The target, a PaaI family thioesterase from Sphingomonas lacunae: MPPYARGLDVAIDGEMDGRAVLIMPWSKKVMGRPGFFHGGAITGLLELAGLVLLRDRLALEDPTARFKPINVTTSFMRGAVERDCRAVAQVERLGRNLANISAIAWQDSPDKPIASAQLAYRIRRGG

The starting minibinder: DILDLVEFILYYYLYFFDEGDDDATYHFYDINGNLLTIRFELRGDTLTVTVEYDGEEFEFIFRR

In silico complex, binder last:
Amino acid sequence: MPPYARGLDVAIDGEMDGRAVLIMPWSKKVMGRPGFFHGGAITGLLELAGLVLLRDRLALEDPTARFKPINVTTSFMRGAVERDCRAVAQVERLGRNLANISAIAWQDSPDKPIASAQLAYRIRRGG
Amino acid sequence: DILDLVEFILYYYLYFFDEGDDDATYHFYDINGNLLTIRFELRGDTLTVTVEYDGEEFEFIFRR
Repeated sequence: MPPYARGLDVAIDGEMDGRAVLIMPWSKKVMGRPGFFHGGAITGLLELAGLVLLRDRLALEDPTARFKPINVTTSFMRGAVERDCRAVAQVERLGRNLANISAIAWQDSPDKPIASAQLAYRIRRGG
Repeated sequence: DILDLVEFILYYYLYFFDEGDDDATYHFYDINGNLLTIRFELRGDTLTVTVEYDGEEFEFIFRR
């Protein structure tokens, strides 16, 4: 678990088409403006969903692989209120040197996301 | 607050620290479509963080 994620209390809560669904509970630690999660917490949830998915995917194919984000675009769509947030990521492309991953976060339904992200990772292999 | 988000993303970037020159760019669109851009440039021992919002640009330089 990355250090930045420890304050978010993110855990795995089920799966969606074989992809782990992450859950982040509400607490005062993640509050932005009154009644709402701060954007950094939502960003952290989305990025952790992408990280976990890519890490697990690469571990199966090439355990020597390391990766880091090189371009991330996040769109905030709805304010996240004092309830659990969930997120799931999906591999759009997994190449030799580059992965493109998308993620969505929601509270009520994945059809009504609170935010989404497009994540590009550079992959380095070998050792 | 914009500065709180920038600080959070800085810690996220540093988690993936790697030796050598590096570049990463983060874009954030709020509900109204306003864009915040955070760029990281690592050259030798110098990390430059550039934050662009609402036509203004701020630069932060960190050295080892």

The site combines a helical patch, including target Tyr4, Glu47 and Leu51, with an exposed strand running through Ile70 to Phe76. The binder lays its first helix on the patch and pairs its first strand with the target's.

Structures and binding outcomes here are computed, not measured. Each round alters the current lead, initially the starting design. Substituted residues belong to the binder, and the residues they touch to the target.

## Round 1

Problem: Helix residue Phe16 touches Leu51 and Phe67 through Pro69. On the strand, Ala24 touches Ile70, while Phe28 touches Thr43, Thr74 and Phe76. Would F16L, A24P and F28M bind weaker or stronger?

Solution: Much weaker, the prediction says. No reliable pose emerges. Proline may disrupt strand pairing, though no substitution is tested alone.

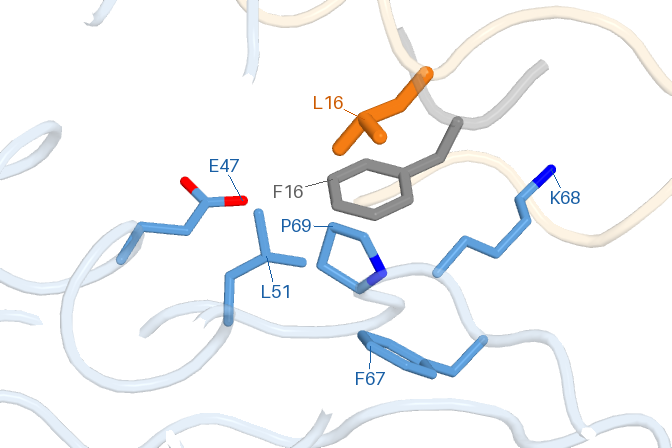
F16L beside Leu51, Phe67 and Pro69, with the old side chain gray, the new orange and target residues blue. Here and below, any dashes link polar atoms that lie close in one sampled model; a bond that most other predictions lack is treated as absent in the text.

## Round 2

Problem: Ile9 grazes Thr43 and Glu47, Ala24 meets Ile70, and Phe28 meets Phe76. Is the I9S, A24G, F28Q variant better, worse or the same?

Solution: Predicted far worse, with no dependable pose. Each change removes hydrophobic surface, and glycine may loosen the strand.

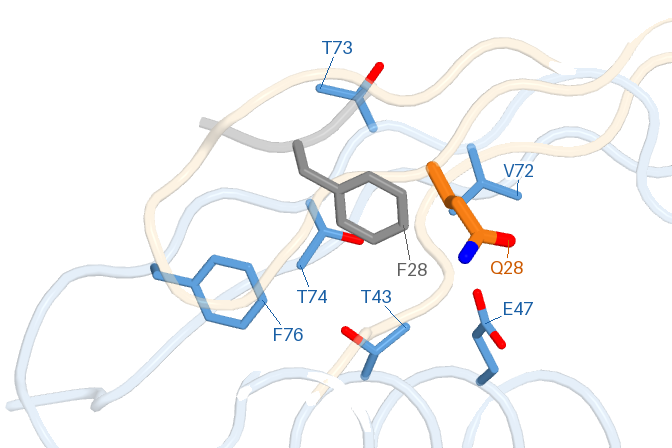
F28Q, overlaid on the earlier pose, near Thr43, Thr74 and Phe76.

## Round 3

Problem: Strand residues Asp23 and Asp30 brush Ile70 and Phe76, respectively. What do D23I and D30L do to binding?

Solution: Predicted binding barely changes, so the lead stays. Leu30 packs against Phe76, but binder Ile31 loses its backbone hydrogen bond there, perhaps cancelling the gain.

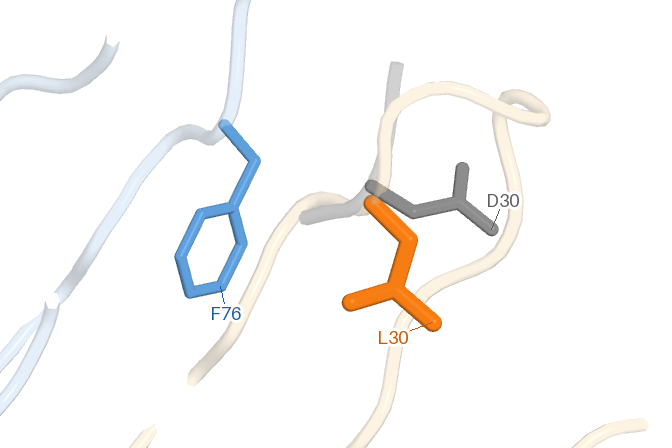
D30L beside Phe76.

## Round 4

Problem: Leu5 grazes Thr43, Phe8 covers Tyr4, Gly40 and Gly44, and Thr25 pairs with Ile70 and Val72. Do L5S, F8Q and T25F strengthen the hold?

Solution: No, predicted binding weakens. Backbone pairing survives, but Gln8 keeps only Gly40. Glycines leave a flat surface that a ring probably covers better.

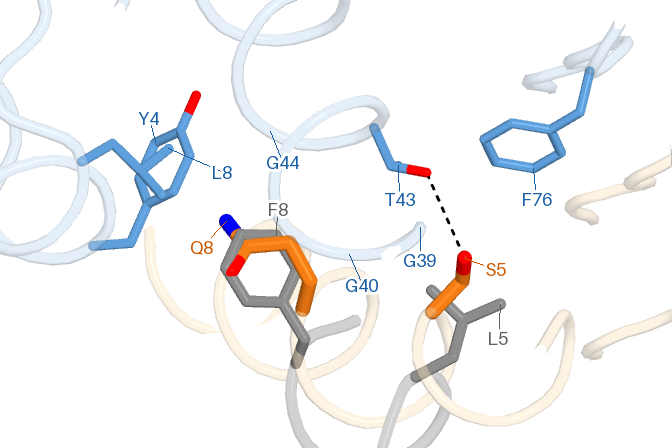
F8Q and L5S near Tyr4, Gly40, Thr43 and Gly44.

## Round 5

Problem: Tyr26 rests on Val72, and Phe28 on Thr43, Thr74 and Phe76. Weaker or stronger with Y26K and F28L?

Solution: Much weaker, as modelled. Lys26 gains a salt bridge to Glu47, while Leu28 loses Thr74. The new charge pair may not repay removing aromatic rings.

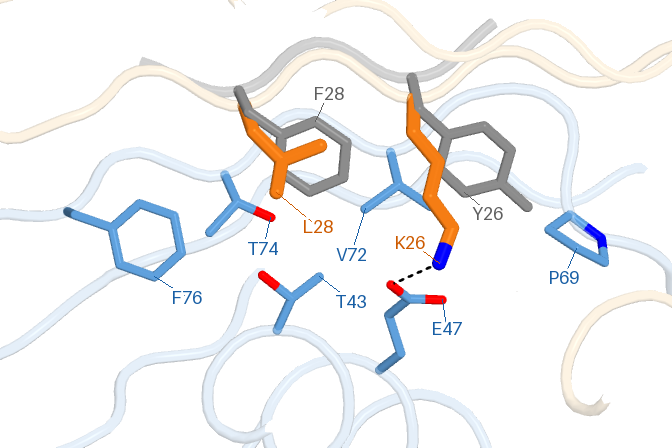
F28L and Y26K near Glu47, Val72 and Phe76.

## Round 6

Problem: Tyr12 contacts Tyr4, Glu47 and Pro69, Ala24 contacts Ile70, and Phe28 reaches Phe76. Would Y12N, A24L and F28H weaken or strengthen binding?

Solution: Weaken it greatly, by prediction, leaving no trustworthy pose. Asparagine and histidine may be too polar for these packing positions.

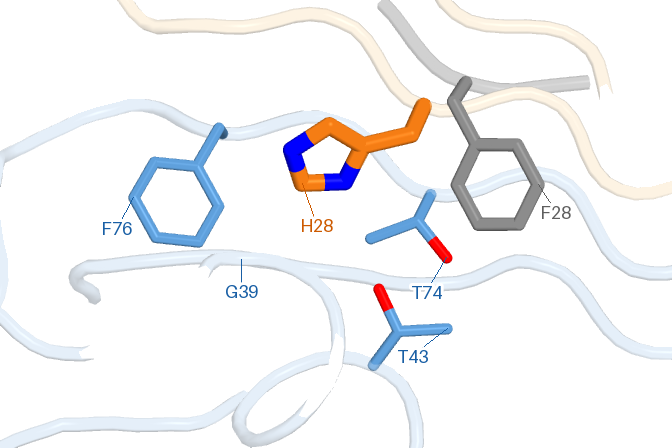
F28H near Thr43, Thr74 and Phe76.

## Round 7

Problem: His27 and Tyr29 pair with the target strand, both touching Thr73 and Tyr29 also Ser75. Is H27Q with Y29Q better, worse or the same?

Solution: Worse, computationally. The backbone bonds persist, but Gln29 loses its packing, suggesting that side chains matter on top of pairing.

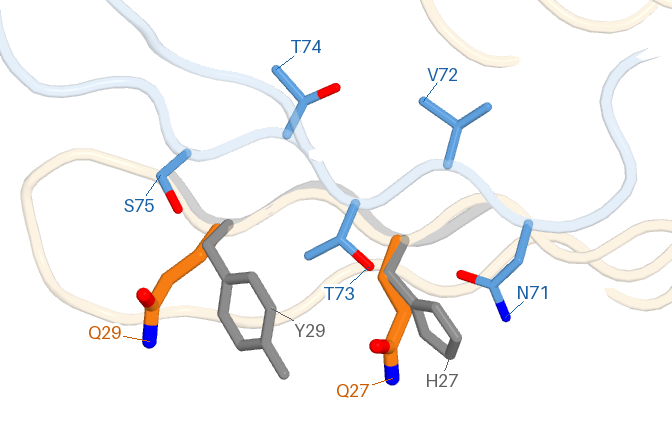
Y29Q and H27Q opposite Thr73, Thr74 and Ser75.

## Round 8

Problem: Loop residue Gly20 has no lasting contact, and Ala24 touches Ile70. What follows from G20E and A24L?

Solution: No clear predicted change, and neither is kept. Leu24 adds Pro69 while Glu20 stays free. Leucine seems tolerated here, so probably does not explain round 6 alone.

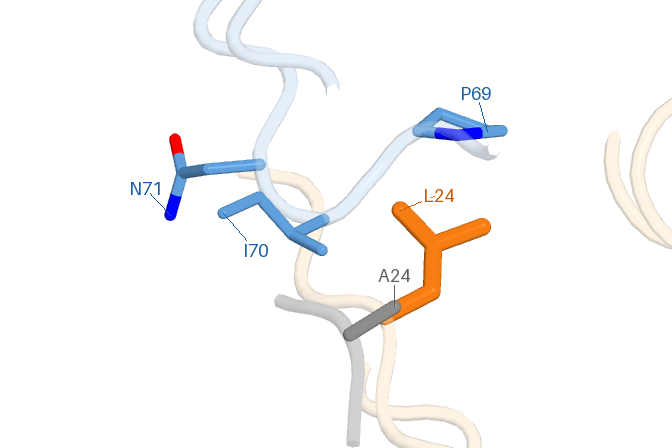
A24L beside Pro69 and Ile70.

## Round 9

Problem: Phe16 spans Leu51 to Pro69, Asp22 forms salt bridges with Lys68 and Arg122, and Thr25 pairs with the target strand. Do F16M, D22A and T25K tighten binding?

Solution: No, it is predicted to weaken. Met16 keeps only Leu51, and Ala22 loses the salt bridges. Removing an acid and adding lysine probably suits this basic region poorly.

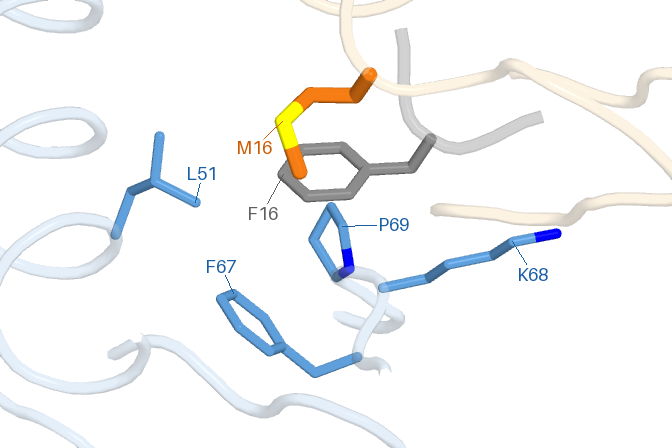
F16M near Leu51, Phe67 and Pro69.

## Round 10

Problem: Asp4 and Phe17 lack steady contacts, while Phe28 touches Thr43, Thr74 and Phe76. Weaker or stronger with D4E, F17M and F28I?

Solution: Stronger, by prediction, and this becomes the current lead. The longer Glu4 hydrogen-bonds to His38, Met17 stays free, and Ile28 keeps only Phe76. Extra reach and isoleucine's preference for strands may help, but the credit cannot be divided.

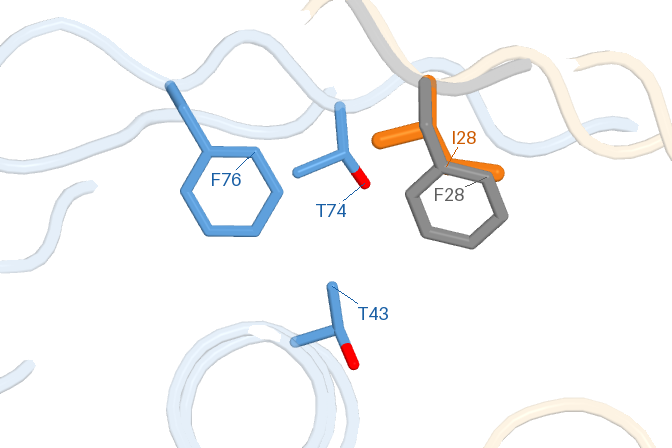
F28I near Thr43, Thr74 and Phe76.

## Round 11

Problem: Tyr12 now also hydrogen-bonds to Tyr121, Tyr15 covers Met1 through Pro3 and Leu51, and Asp23 grazes Ile70. Would Y12F, Y15W and D23Q bind weaker or stronger?

Solution: Probably neither; the prediction is level and the lead stands. Phe12 loses the hydrogen bond and Pro69, while Trp15 keeps only the Pro2 and Pro3 contacts. The hydroxyl at 12 looks dispensable.

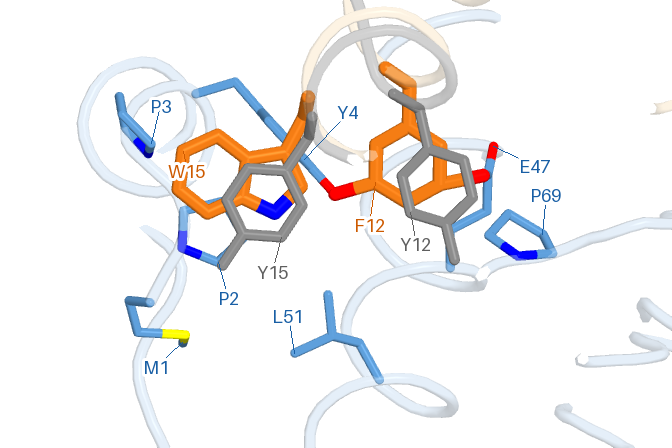
Y12F and Y15W near Pro2, Pro3, Tyr4 and Glu47.

## Round 12

Problem: Leu5 touches Thr43, Tyr12 touches Tyr4, Glu47, Pro69 and Tyr121, and Tyr53 has no steady partner. Are L5T, Y12F and Y53F better, worse or the same?

Solution: About the same, as computed, so none is kept. Thr5 moves to Gly40 and Phe12 settles on Glu47 and Leu48, apparently trading comparable contacts.

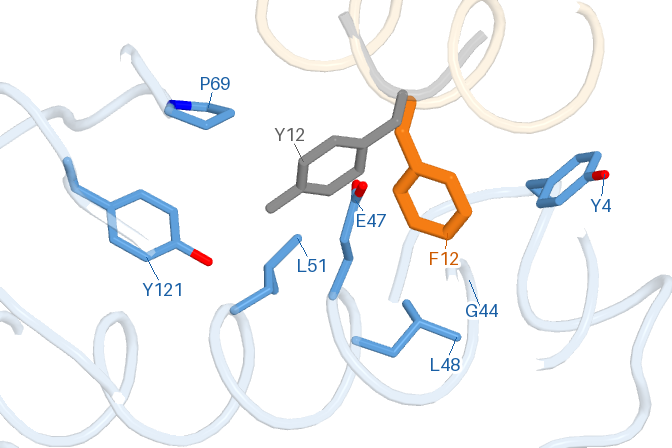
Y12F near Tyr4, Glu47 and Leu48.

## Round 13

Problem: Tyr12 and Phe16, a helical turn apart, share Pro69, with Phe16 also on Leu51, Phe67 and Lys68. What consequence do Y12F and F16M have?

Solution: Predicted binding strengthens, making this the current lead. Phe12 packs against Tyr4, Glu47, Leu48 and Leu51, and Met16 against Leu51, Phe67 and Pro69. Flexible methionine may let the ring settle deeper. Neither brought a gain in earlier combinations, so context seems to matter.

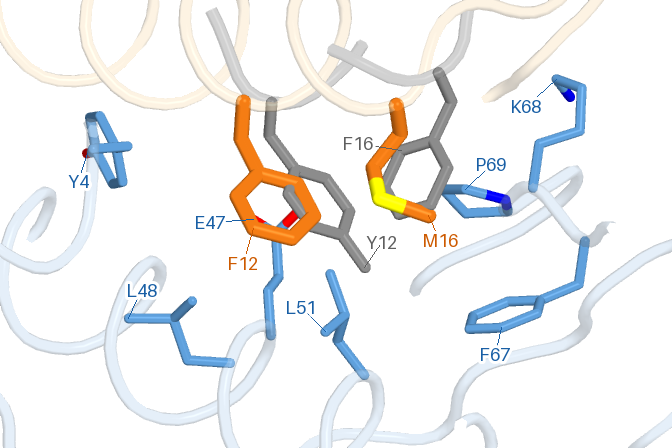
Y12F and F16M around Leu48, Leu51 and Phe67.

## Round 14

Problem: Asp18 forms a salt bridge with Arg66, Thr25 pairs with the target strand, and Ile31 touches Met77 and Arg78. Do D18Q, T25Y and I31W strengthen binding?

Solution: No, the prediction holds roughly steady, and the lead remains. Gln18 hydrogen-bonds to Arg122, Arg124 and Phe67's backbone, Tyr25 keeps the pairing, and Trp31 adds Gly79. These probably exposed contacts may be worth little.

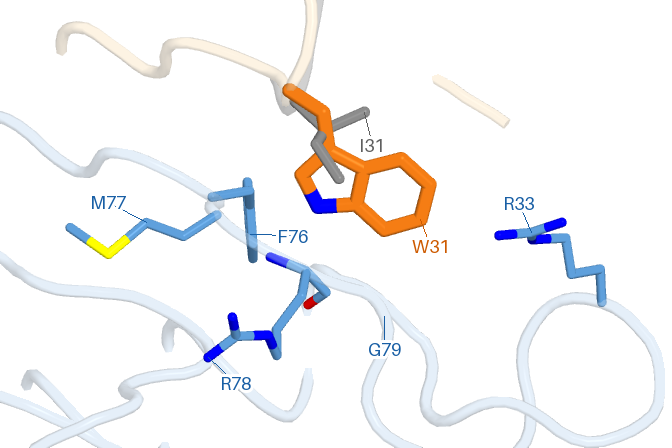
I31W beside Met77, Arg78 and Gly79.

## Round 15

Problem: Tyr15 lies on Pro2 and Pro3, and Ile31 on Met77 and Arg78. Weaker or stronger with Y15D and I31E?

Solution: Weaker, the model suggests. Asp15 loses Pro3, and binder Phe12 loses Leu51. Glu31 hydrogen-bonds to Gly79's backbone, but placing its charge against Phe76 and Met77 may be costly.

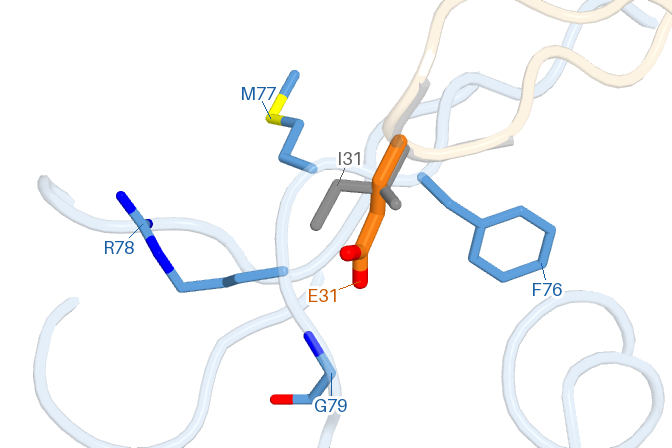
I31E near Phe76, Met77, Arg78 and Gly79.

## Round 16

Problem: Leu5 skims His38 through Gly40 and Thr43, and Ala24 touches Ile70. Would L5Q and A24W bind weaker or stronger?

Solution: Far weaker, by prediction. Gln5 meets His38 and Trp24 adds Pro69, but the binder loses contacts with target Tyr4, Leu51 and Arg66. Tryptophan may be too bulky where leucine fitted.

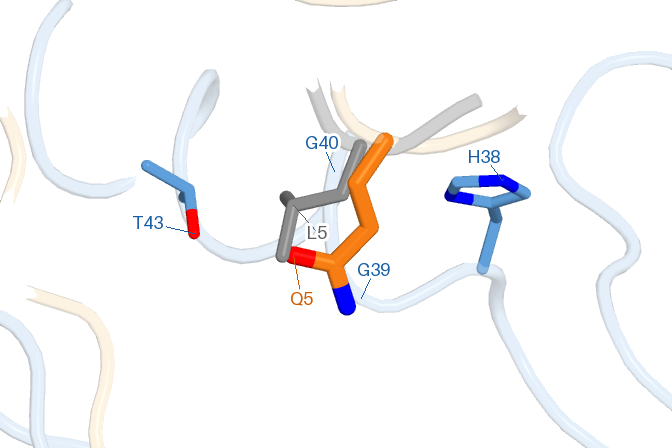
L5Q near His38, Gly40 and Thr43.

## Round 17

Problem: Tyr15 covers Pro2 and Pro3, while Asp23 brushes Lys68 and Ile70. Is Y15D with D23S better, worse or the same?

Solution: Predicted about the same, leaving the lead unchanged. Asp15 hydrogen-bonds to Tyr4's backbone, and Ser23 makes a backbone bond with Lys68. These may offset the lost ring, hinting that I31E contributed to round 15's decline.

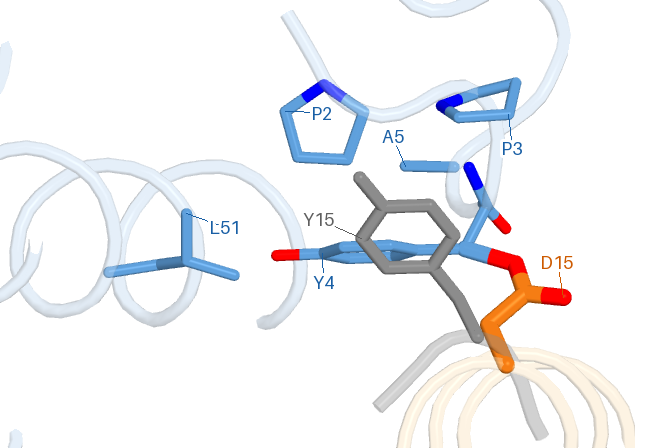
Y15D near Pro2, Pro3 and Tyr4.

## Round 18

Problem: Glu19 grazes Arg124, Asp22 bridges Lys68 and Arg122, and Ile31 touches Met77 and Arg78. What do E19L, D22L and I31T do?

Solution: Predicted binding falls sharply, and the pose shifts. Both leucines reach Pro69 and Thr31 adds Phe76, but binder Met16 leaves Leu51 and Phe67. As in round 9, losing Asp22's salt bridges is a plausible cause.

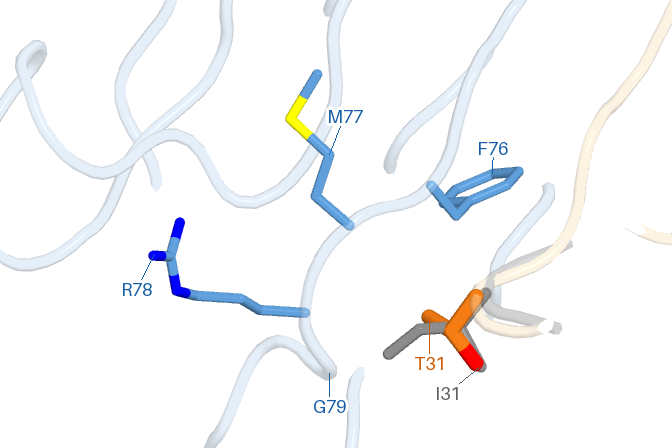
I31T beside Phe76, Met77 and Arg78.

## What the target wants

The best design comes from round 13 and carries D4E, Y12F, F16M, F17M and F28I. It is predicted to bind far better than the start, with a confidently modelled interface.

Its sequence: DILELVEFILYFYLYMMDEGDDDATYHIYDINGNLLTIRFELRGDTLTVTVEYDGEEFEFIFRR

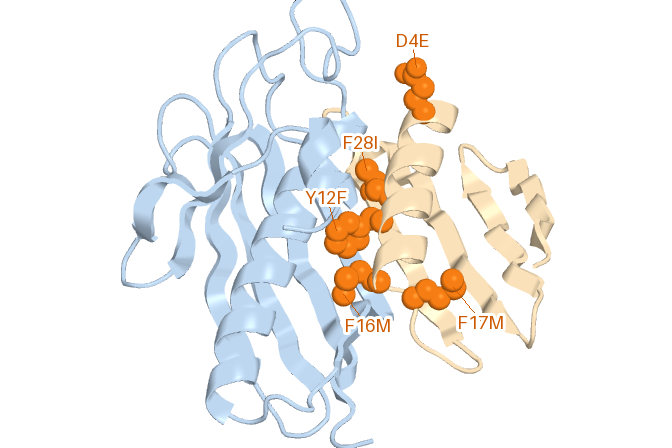
The final complex, target pale blue and binder pale orange, with changed side chains as orange spheres.

The predictions favor a hydrophobic helix face, with binder Phe8 over target Tyr4 and Gly40, and Phe12 and Met16 sharing target Leu51. They also favor backbone pairing through binder positions 25, 27 and 29, supported by rings at 26 and 29 and isoleucine at 28 against target Phe76. At the edges, binder Glu4 reaches target His38, and Asp22 complements target Lys68 and Arg122.

They argue against polar replacements at binder positions 8, 12 and 28, removing the acid at 22, and proline, glycine or tryptophan at 24, although each was tried only alongside other changes. Extra contacts at the rim do not reliably improve predicted binding.